User: The target is a helicase-associated domain-containing protein from Streptomyces, possibly just one domain of it.

Target sequence: MQVCRRWETHLATARQFHAREGHLQPSRKHIEIVNGEEIKLGTFLDNTRRRATKLSAERRDALNTLDMHW

Starting antibody Fv: VH: EVQLVESGGGVVQPGGSLRLSCAASGFTLSSDPMHWVRQAPGKGLEWVSVISAEDGRTYYADSVKGRFSISRDDSKNSLYLQMNSLRTEDTALYYCAKLDIYFNPSTFDVYIMMDVWGQGTTVTVSS VL: QSVLTQPPSASGTPGQRVTISCSGSSSNIGYNDVNWYQQLPGTAPKLLIYSNNKRASGVPDRFSGSKSGTSASLAISGLQSEDEADYYCAAFDRGNKTVFGGGTKLTVL

Backbone model:
Amino acid sequence: MQVCRRWETHLATARQFHAREGHLQPSRKHIEIVNGEEIKLGTFLDNTRRRATKLSAERRDALNTLDMHW
Amino acid sequence: EVQLVESGGGVVQPGGSLRLSCAASGFTLSSDPMHWVRQAPGKGLEWVSVISAEDGRTYYADSVKGRFSISRDDSKNSLYLQMNSLRTEDTALYYCAKLDIYFNPSTFDVYIMMDVWGQGTTVTVSS
Amino acid sequence: QSVLTQPPSASGTPGQRVTISCSGSSSNIGYNDVNWYQQLPGTAPKLLIYSNNKRASGVPDRFSGSKSGTSASLAISGLQSEDEADYYCAAFDRGNKTVFGGGTKLTVL
Repeated sequence: MQVCRRWETHLATARQFHAREGHLQPSRKHIEIVNGEEIKLGTFLDNTRRRATKLSAERRDALNTLDMHW
Repeated sequence: EVQLVESGGGVVQPGGSLRLSCAASGFTLSSDPMHWVRQAPGKGLEWVSVISAEDGRTYYADSVKGRFSISRDDSKNSLYLQMNSLRTEDTALYYCAKLDIYFNPSTFDVYIMMDVWGQGTTVTVSS
Repeated sequence: QSVLTQPPSASGTPGQRVTISCSGSSSNIGYNDVNWYQQLPGTAPKLLIYSNNKRASGVPDRFSGSKSGTSASLAISGLQSEDEADYYCAAFDRGNKTVFGGGTKLTVL
């Protein structure tokens, strides 16, 4: 059984990447290291784009502040 | 010990050019975003430019866009600011600063701060 | 003109509490944490407060920060003469920019 990632973990991962690289356009297969843990940030962003219409306004706004490209 | 030392400041005429340098020690400069921040005499801090860590993307304040170019040389562990078409309003003390990014594993918070500053190098643009 | 608005000056006597405000917008303070920098006369800025309310290493607990909406505040209790300095708020803004307040000159009377 795969372990599901909490939204807060993925948002923090996106924030770390954005602060370091100045954008939120990692490769689709990009893995970000957070506290020694591998987080599939590229996959998370791709999945979020596919499901954008189901995303709350709050979560969409949080990603937009990180320069999310939909 | 993490340190930043700026150099290359001086007196130039309007329309002139100058290149500032910032030598880093105690860390690998390309591992963290690096900033230039300036302070005109008797005035406040004004952000100038940033270069991102791995990808090397660059961003500029509107007041310098098109005239200034930030870059780095990883082999020398050094940051640069090329300043062209200088104006009297560019007169300032120029600092380089390192951005620190810290992940708190207990809360999942990400803290972002300029934690290391150099002492600055003075640029005077005057006829 | 600074993107973040601070009062240009503040003052107090030793032992008093003073506050310094910082006003921004949704594109900076509204979505991003606020840092505060102290600049003693003739020196480089030094990180004082990060993540809205956390003290940098070595900063006395009489310094505190807070954020509400698009505004932030730095408070200094038990004011001391060595607190006389310039204070700047800062935050990330849209477009990968960092923005600073105009600075507040604190005078200890």

Structures and binding outcomes here are all predictions, with no experiment behind them.

Numbering runs sequentially along each chain, with H: and L: marking the antibody's heavy and light chains and no prefix for the target. The first step combines H:P33L and H:E54H. H:Pro33 rests against Arg20, while H:Glu54 hydrogen-bonds through its backbone to Glu21, despite their like charges. What happens?

Reply: Computed binding goes down sharply, and no reliable complex emerges. Leucine may fit poorly against Arg20, or histidine may unsettle the loop beside Glu21, but the two effects cannot be separated.

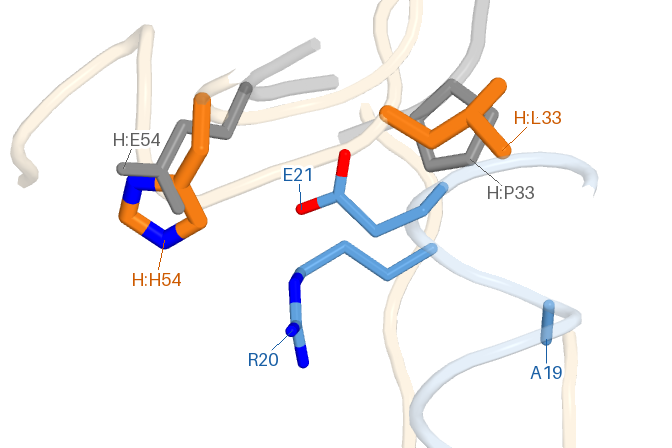
H:P33L and H:E54H near Arg20 and Glu21, with old side chains gray, new ones orange and target residues blue. These views use one predicted model apiece and draw its polar contacts as dashes; the text follows the consensus of the predictions, so the two can differ.

User: What about H:D55K? H:Asp55 lies against Glu21, hydrogen-bonds to it through the backbone, and also bonds to His23.

Reply: Computed binding goes far down, leaving the docking uncertain. Lysine looks complementary to Glu21, but it cannot accept a hydrogen bond from His23, which may matter more than relieving the repulsion.

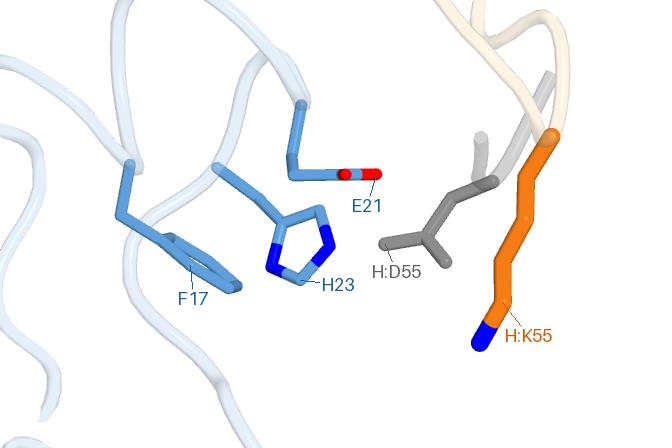
H:D55K beside Phe17, Glu21 and His23.

User: Next come H:R57T and L:N96H. H:Arg57 leans on His23. L:Asn96 sits against Gly22 and hydrogen-bonds to its backbone, to His18 and to Asp67.

Reply: There is a large drop in computed binding, with no dependable placement on the target. Threonine is probably too short to cover His23, and histidine may not reproduce the amide's bonding geometry. Either could be responsible.

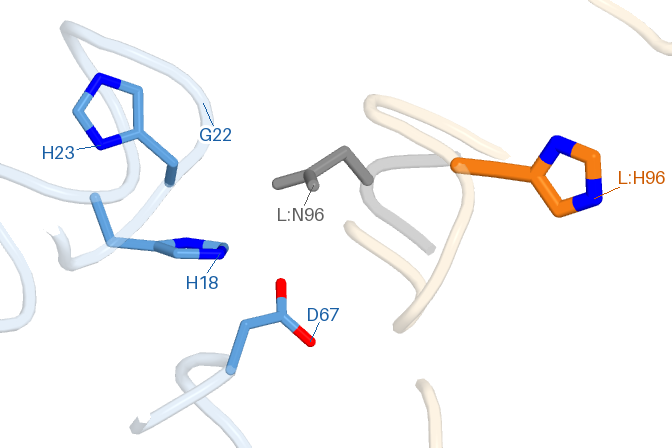
L:N96H among His18, Gly22, His23 and Asp67.

User: How do H:S52N and H:P105F fare? H:Ser52 touches Glu21 and hydrogen-bonds to its backbone, and H:Pro105 meets Asn35.

Reply: Computed binding goes down. H:Asn52 contacts Arg20, Glu21 and Gly22 without the hydrogen bond, and H:Phe105 reaches Glu37 as well as Asn35. H:Asp55 stops packing against Glu21, and H:Ile101 leaves Gln16. The added bulk may disturb a close fit at either site.

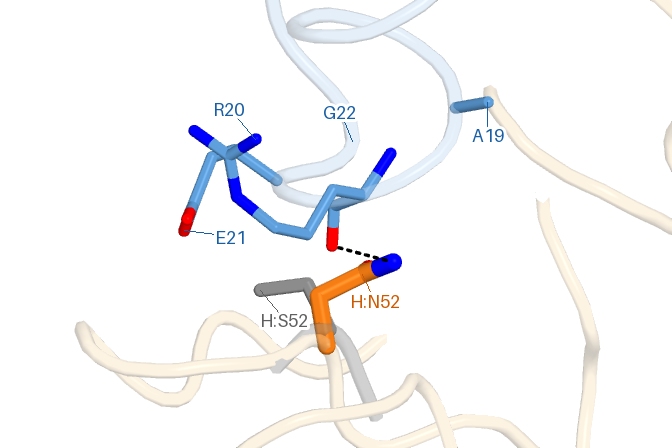
H:S52N next to Arg20, Glu21 and Gly22.

User: And H:P33N alone, replacing the proline against Arg20?

Reply: Computed binding goes down steeply, and the complex is too uncertain to read contacts from. Since leucine here is also part of a large drop, proline's compact, rigid ring is plausibly what suits this spot.

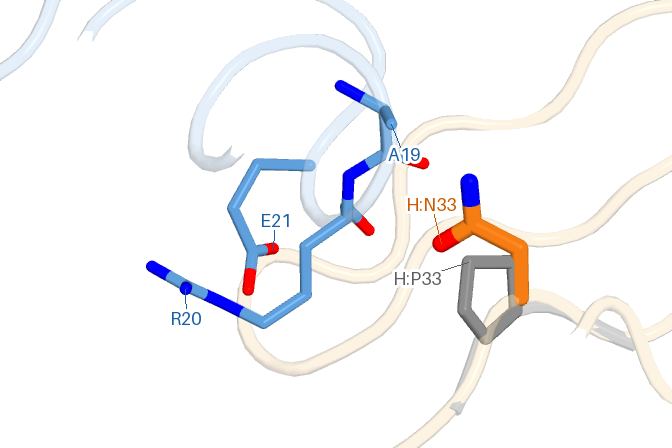
H:P33N laid onto the earlier design's pose, near Ala19, Arg20 and Glu21.

User: Consider H:I112Y with L:G95P. H:Ile112 sits on Ala19, and L:Gly95 only grazes Asp67.

Reply: The pair sends computed binding down. H:Tyr112 hardly meets Ala19, and L:Pro95 just brushes His18 and Asp67. H:Val110 gains Gln16 and L:Phe92 gains Ala19, but H:Ile101 loses Gln16, H:Phe103 loses Ala12, and L:Asn96 loses its bond to His18. A bulkier ring or a stiffer loop may shift the antibody along this helix.

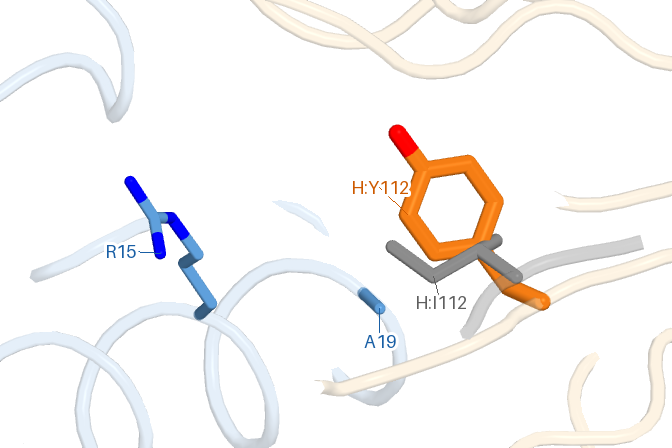
H:I112Y near Arg15 and Ala19.

User: What of H:D55E with H:F103L? H:Asp55 engages Glu21 and His23, while H:Phe103 spans Ala12, Val34 and Asn35.

Reply: Down goes computed binding. H:Glu55 keeps the His23 bond, but it no longer packs on Glu21, and both it and H:Glu54 lose their backbone bonds there. H:Leu103 holds Ala12 and Val34 but trades Asn35 for Gln16, and L:Tyr31 picks up Ala62. A looser hold on Glu21 or the missing aromatic ring could explain the decline.

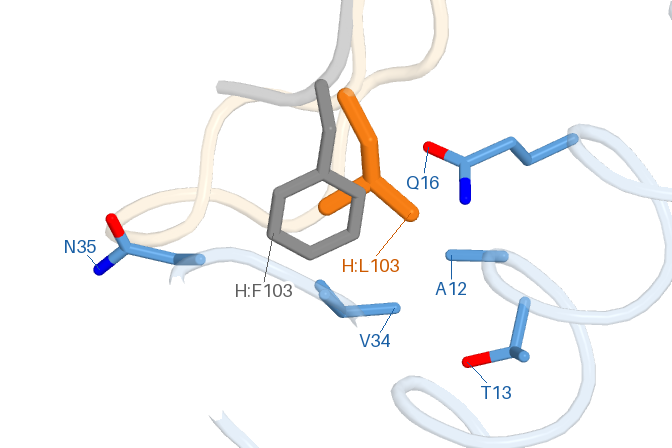
H:F103L among Ala12, Gln16, Val34 and Asn35.

User: Now H:V110D, where the valine lies against Ala12 and Arg15?

Reply: Computed binding goes down heavily, and no credible binding mode remains. Arg15 might seem a partner for aspartate, but valine probably supplies nonpolar packing here, and burying a charge against Ala12 would be costly.

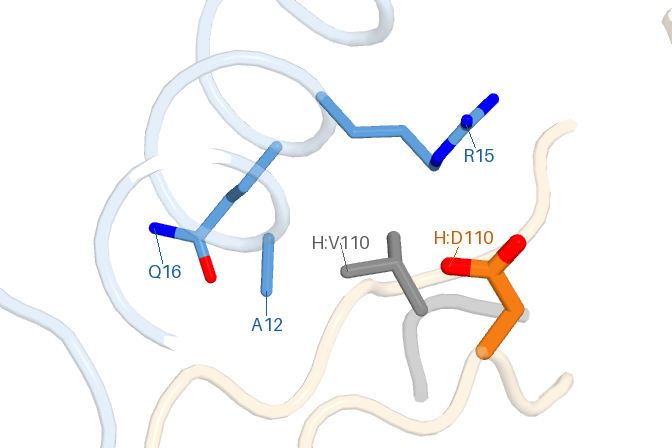
H:V110D laid onto the earlier design's pose, beside Ala12, Arg15 and Gln16.

User: The next step pairs H:F108L with L:Y31R. H:Phe108 skims Arg6, Glu8, Thr9 and Ala12. L:Tyr31 touches Asp61 and Thr65 and hydrogen-bonds to Asp61.

Reply: Computed binding goes up, and this becomes the incumbent. H:Leu108 settles against Glu8, while L:Arg31 keeps only Thr65. Gln16 passes from H:Ile101 to H:Val110, and L:Asn96 loses its His18 bond. Leucine may fit more snugly, and arginine may suit the acidic area around Asp61 and Asp67, but neither substitution is isolated.

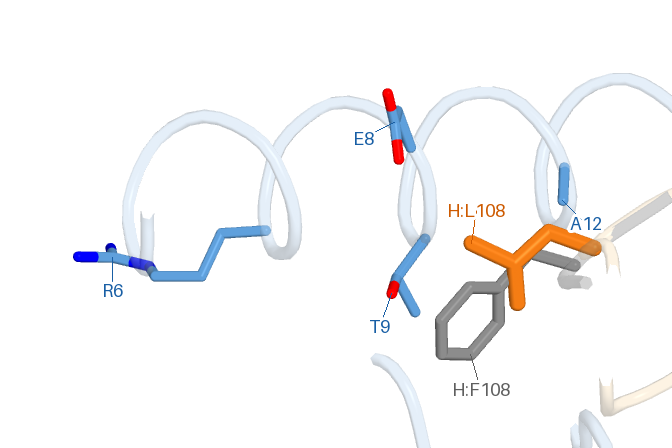
H:F108L near Arg6, Glu8, Thr9 and Ala12.

User: On that incumbent, what do H:S52Y and H:L108F do? H:Ser52 bonds to the Glu21 backbone, and H:Leu108 contacts Glu8.

Reply: Computed binding holds about level, so the incumbent stays. H:Phe108 also contacts Glu8, and H:Tyr52 covers Glu21 and Gly22 without serine's bond. H:Arg57 gains a hydrogen bond to Gln25, while packing fades between H:Asp55 and Glu21, H:Tyr59 and Gly22, and H:Val110 and Gln16. Gains and losses may cancel, and a small residue at H:52 does not seem essential.

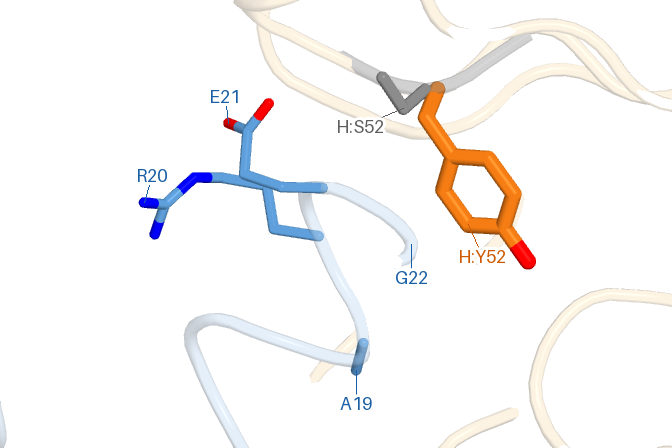
H:S52Y next to Arg20, Glu21 and Gly22.

User: What about H:R57A, at the arginine resting on His23?

Reply: This takes computed binding down. Alanine loses His23 and scarcely reaches Glu21, and H:Val110 leaves Gln16. A new salt bridge from L:Arg31 to Asp61 and a restored bond from L:Asn96 to His18 do not compensate. As with threonine, the likely problem is too little reach to cover His23.

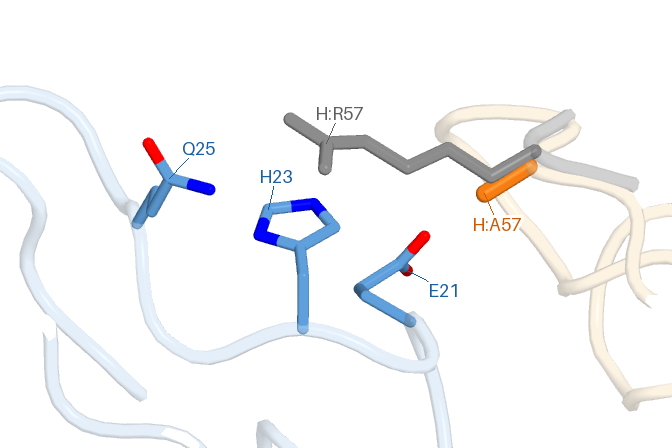
H:R57A near Glu21, His23 and Gln25.

User: And L:F92R? L:Phe92 has no consistent contact with the target.

Reply: Computed binding goes up, giving a new incumbent. L:Arg92 only brushes His18 and Ala19, so direct contacts do not explain the gain. Extra positive charge near a surface bearing Glu21 and Asp67 is one possibility.

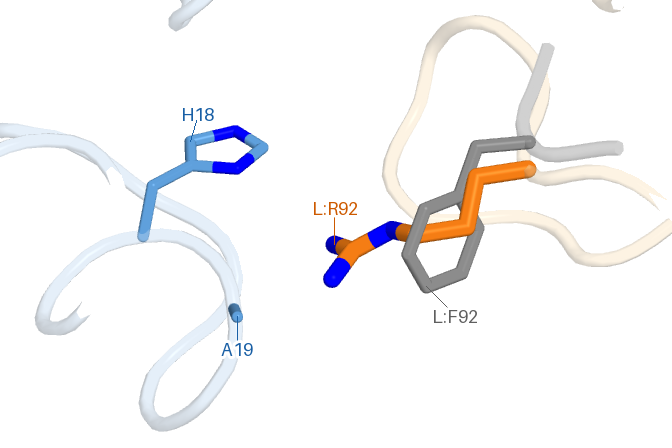
L:F92R beside His18 and Ala19.

User: How about H:I101L? H:Ile101 lies across Ala19 and Arg20.

Reply: With leucine, computed binding goes down. It touches the same residues, and L:Arg92 even adds a hydrogen bond to the Ala19 backbone, so the contacts leave the loss unexplained. Isoleucine's branch close to the backbone may shape the loop better.

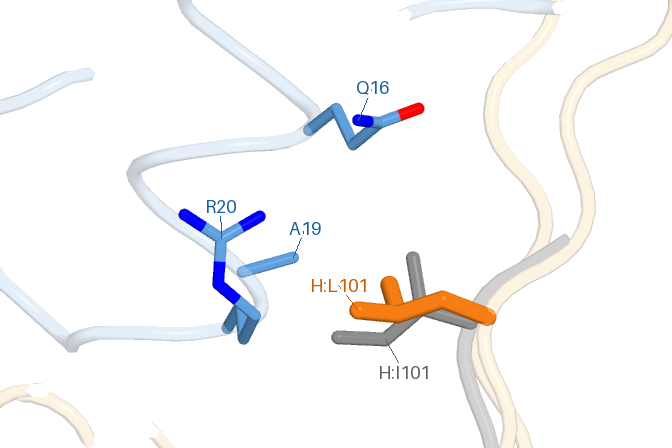
H:I101L against Gln16, Ala19 and Arg20.

User: Next are H:D55L and H:P105Q. H:Asp55 contacts Glu21 and His23, and H:Pro105 touches Asn35.

Reply: Computed binding moves down. H:Gln105 still meets Asn35, but H:Leu55 retains only the backbone bond to Glu21. Losing the His23 bond may outweigh removing the repulsion, although replacing proline could also loosen its loop.

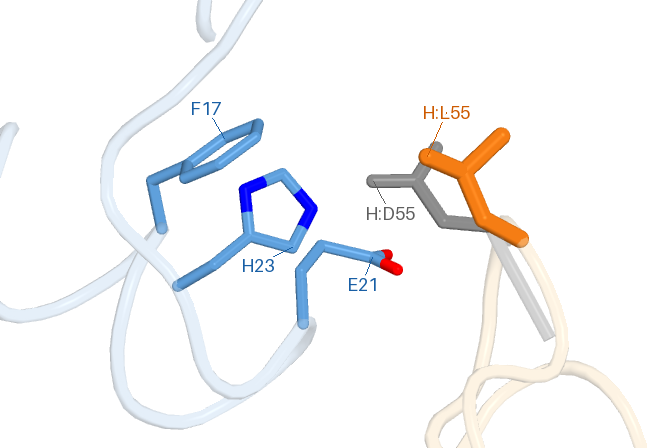
H:D55L beside Phe17, Glu21 and His23.

User: What if H:D55S comes with H:F103W? The aspartate bonds to Glu21 and His23, and the phenylalanine covers Ala12, Val34 and Asn35.

Reply: Together they bring computed binding down. H:Ser55 adds hydrogen bonds to Glu21 but lets go of His23. H:Trp103 keeps Ala12 and Val34 but misses Asn35, while H:Ile101 regains Gln16. Either lost contact could matter, and both echo earlier substitutions at these positions.

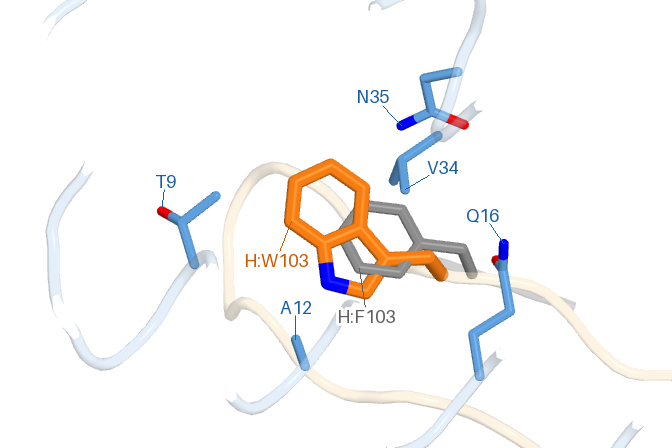
H:F103W among Ala12, Gln16, Val34 and Asn35.

User: And H:E54V with H:D55E? H:Glu54 and H:Asp55 both press against Glu21 and bond to it through their backbones, and H:Asp55 also bonds to His23.

Reply: Computed binding goes up, and this design takes over as the incumbent. Both backbone bonds survive. H:Val54 packs against Arg20 and removes a negative charge beside Glu21, while H:Glu55 keeps the His23 bond and now also lies against that residue. H:D55E is part of a decline when paired with H:F103L, so its value may depend on its neighbour, but neither substitution here is tested alone.

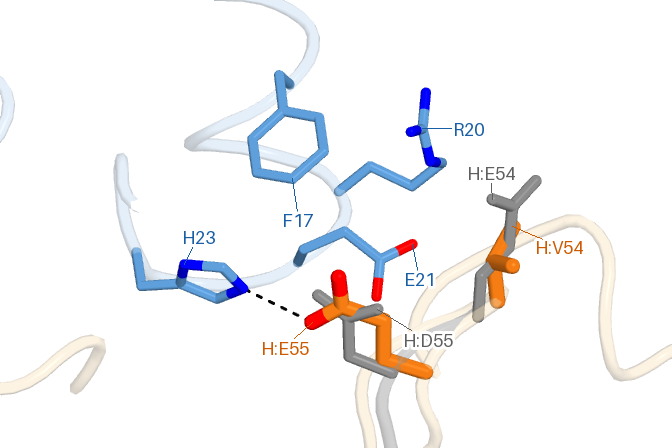
H:E54V and H:D55E near Arg20, Glu21 and His23.

User: What does L:K54Y do? L:Lys54 makes no lasting contact with the target.

Reply: Computed binding is essentially unchanged, and the incumbent stands. Tyrosine makes no steady contact either, so this position probably lies too far away to matter.

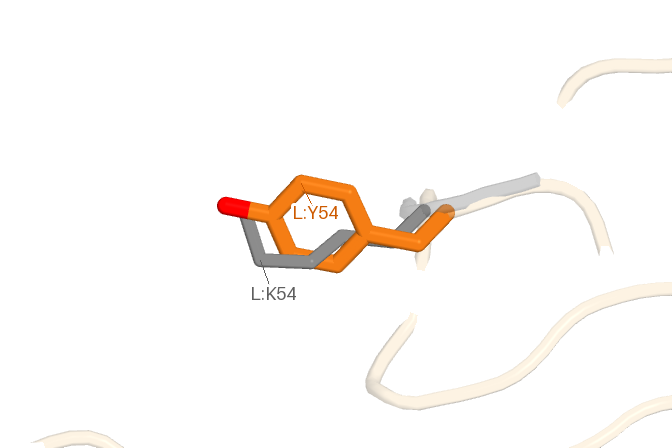
L:K54Y, with no target residue close enough to be drawn.

User: Which design comes out best overall?

Reply: The one carrying H:E54V, H:D55E, H:F108L, L:Y31R and L:F92R. Its computed binding is far above the start's, and its interface is confidently predicted.

Final sequence: VH: EVQLVESGGGVVQPGGSLRLSCAASGFTLSSDPMHWVRQAPGKGLEWVSVISAVEGRTYYADSVKGRFSISRDDSKNSLYLQMNSLRTEDTALYYCAKLDIYFNPSTLDVYIMMDVWGQGTTVTVSS VL: QSVLTQPPSASGTPGQRVTISCSGSSSNIGRNDVNWYQQLPGTAPKLLIYSNNKRASGVPDRFSGSKSGTSASLAISGLQSEDEADYYCAARDRGNKTVFGGGTKLTVL

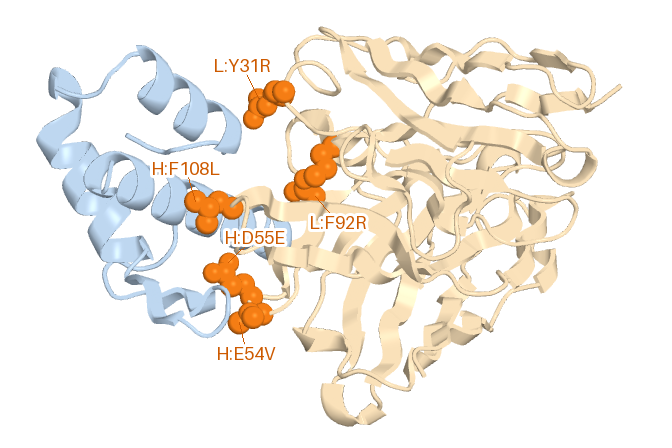
The whole final complex, with the target pale blue, the binder pale orange and side chains that differ from the start as orange spheres.

User: What does this target want from a binder?

Reply: The predictions favor a close hold on the stretch from Arg20 to His23. Compact H:Pro33, H:Ala53 and H:Val54 pack against Arg20, while the backbone of H:53 to H:55 bonds to Arg20 and Glu21, supported by H:Ser52 and H:Tyr59. His23 appears to want a carboxylate at H:55 and a long side chain such as arginine at H:57.

Along the helix from Glu8 to Arg20, they favor nonpolar side chains: H:Ile101 and H:Ile112 on Ala19, H:Val110 on Ala12 and Arg15, and leucine or perhaps phenylalanine at H:108 on Glu8. H:Phe103 links Ala12 to Val34 and Asn35, with H:Pro105 alongside.

In the light chain, they favor arginine at L:92 and possibly at L:31, which in the final model bonds to the Thr65 backbone and forms a salt bridge with Asp67. L:Asn96 rests on Gly22.

The predictions argue against replacing H:Pro33, shortening H:Arg57 or even swapping H:Ile101 for leucine. They also warn against choosing by charge alone, since lysine at H:55 and aspartate at H:110 each face an opposite charge, yet both send computed binding sharply down.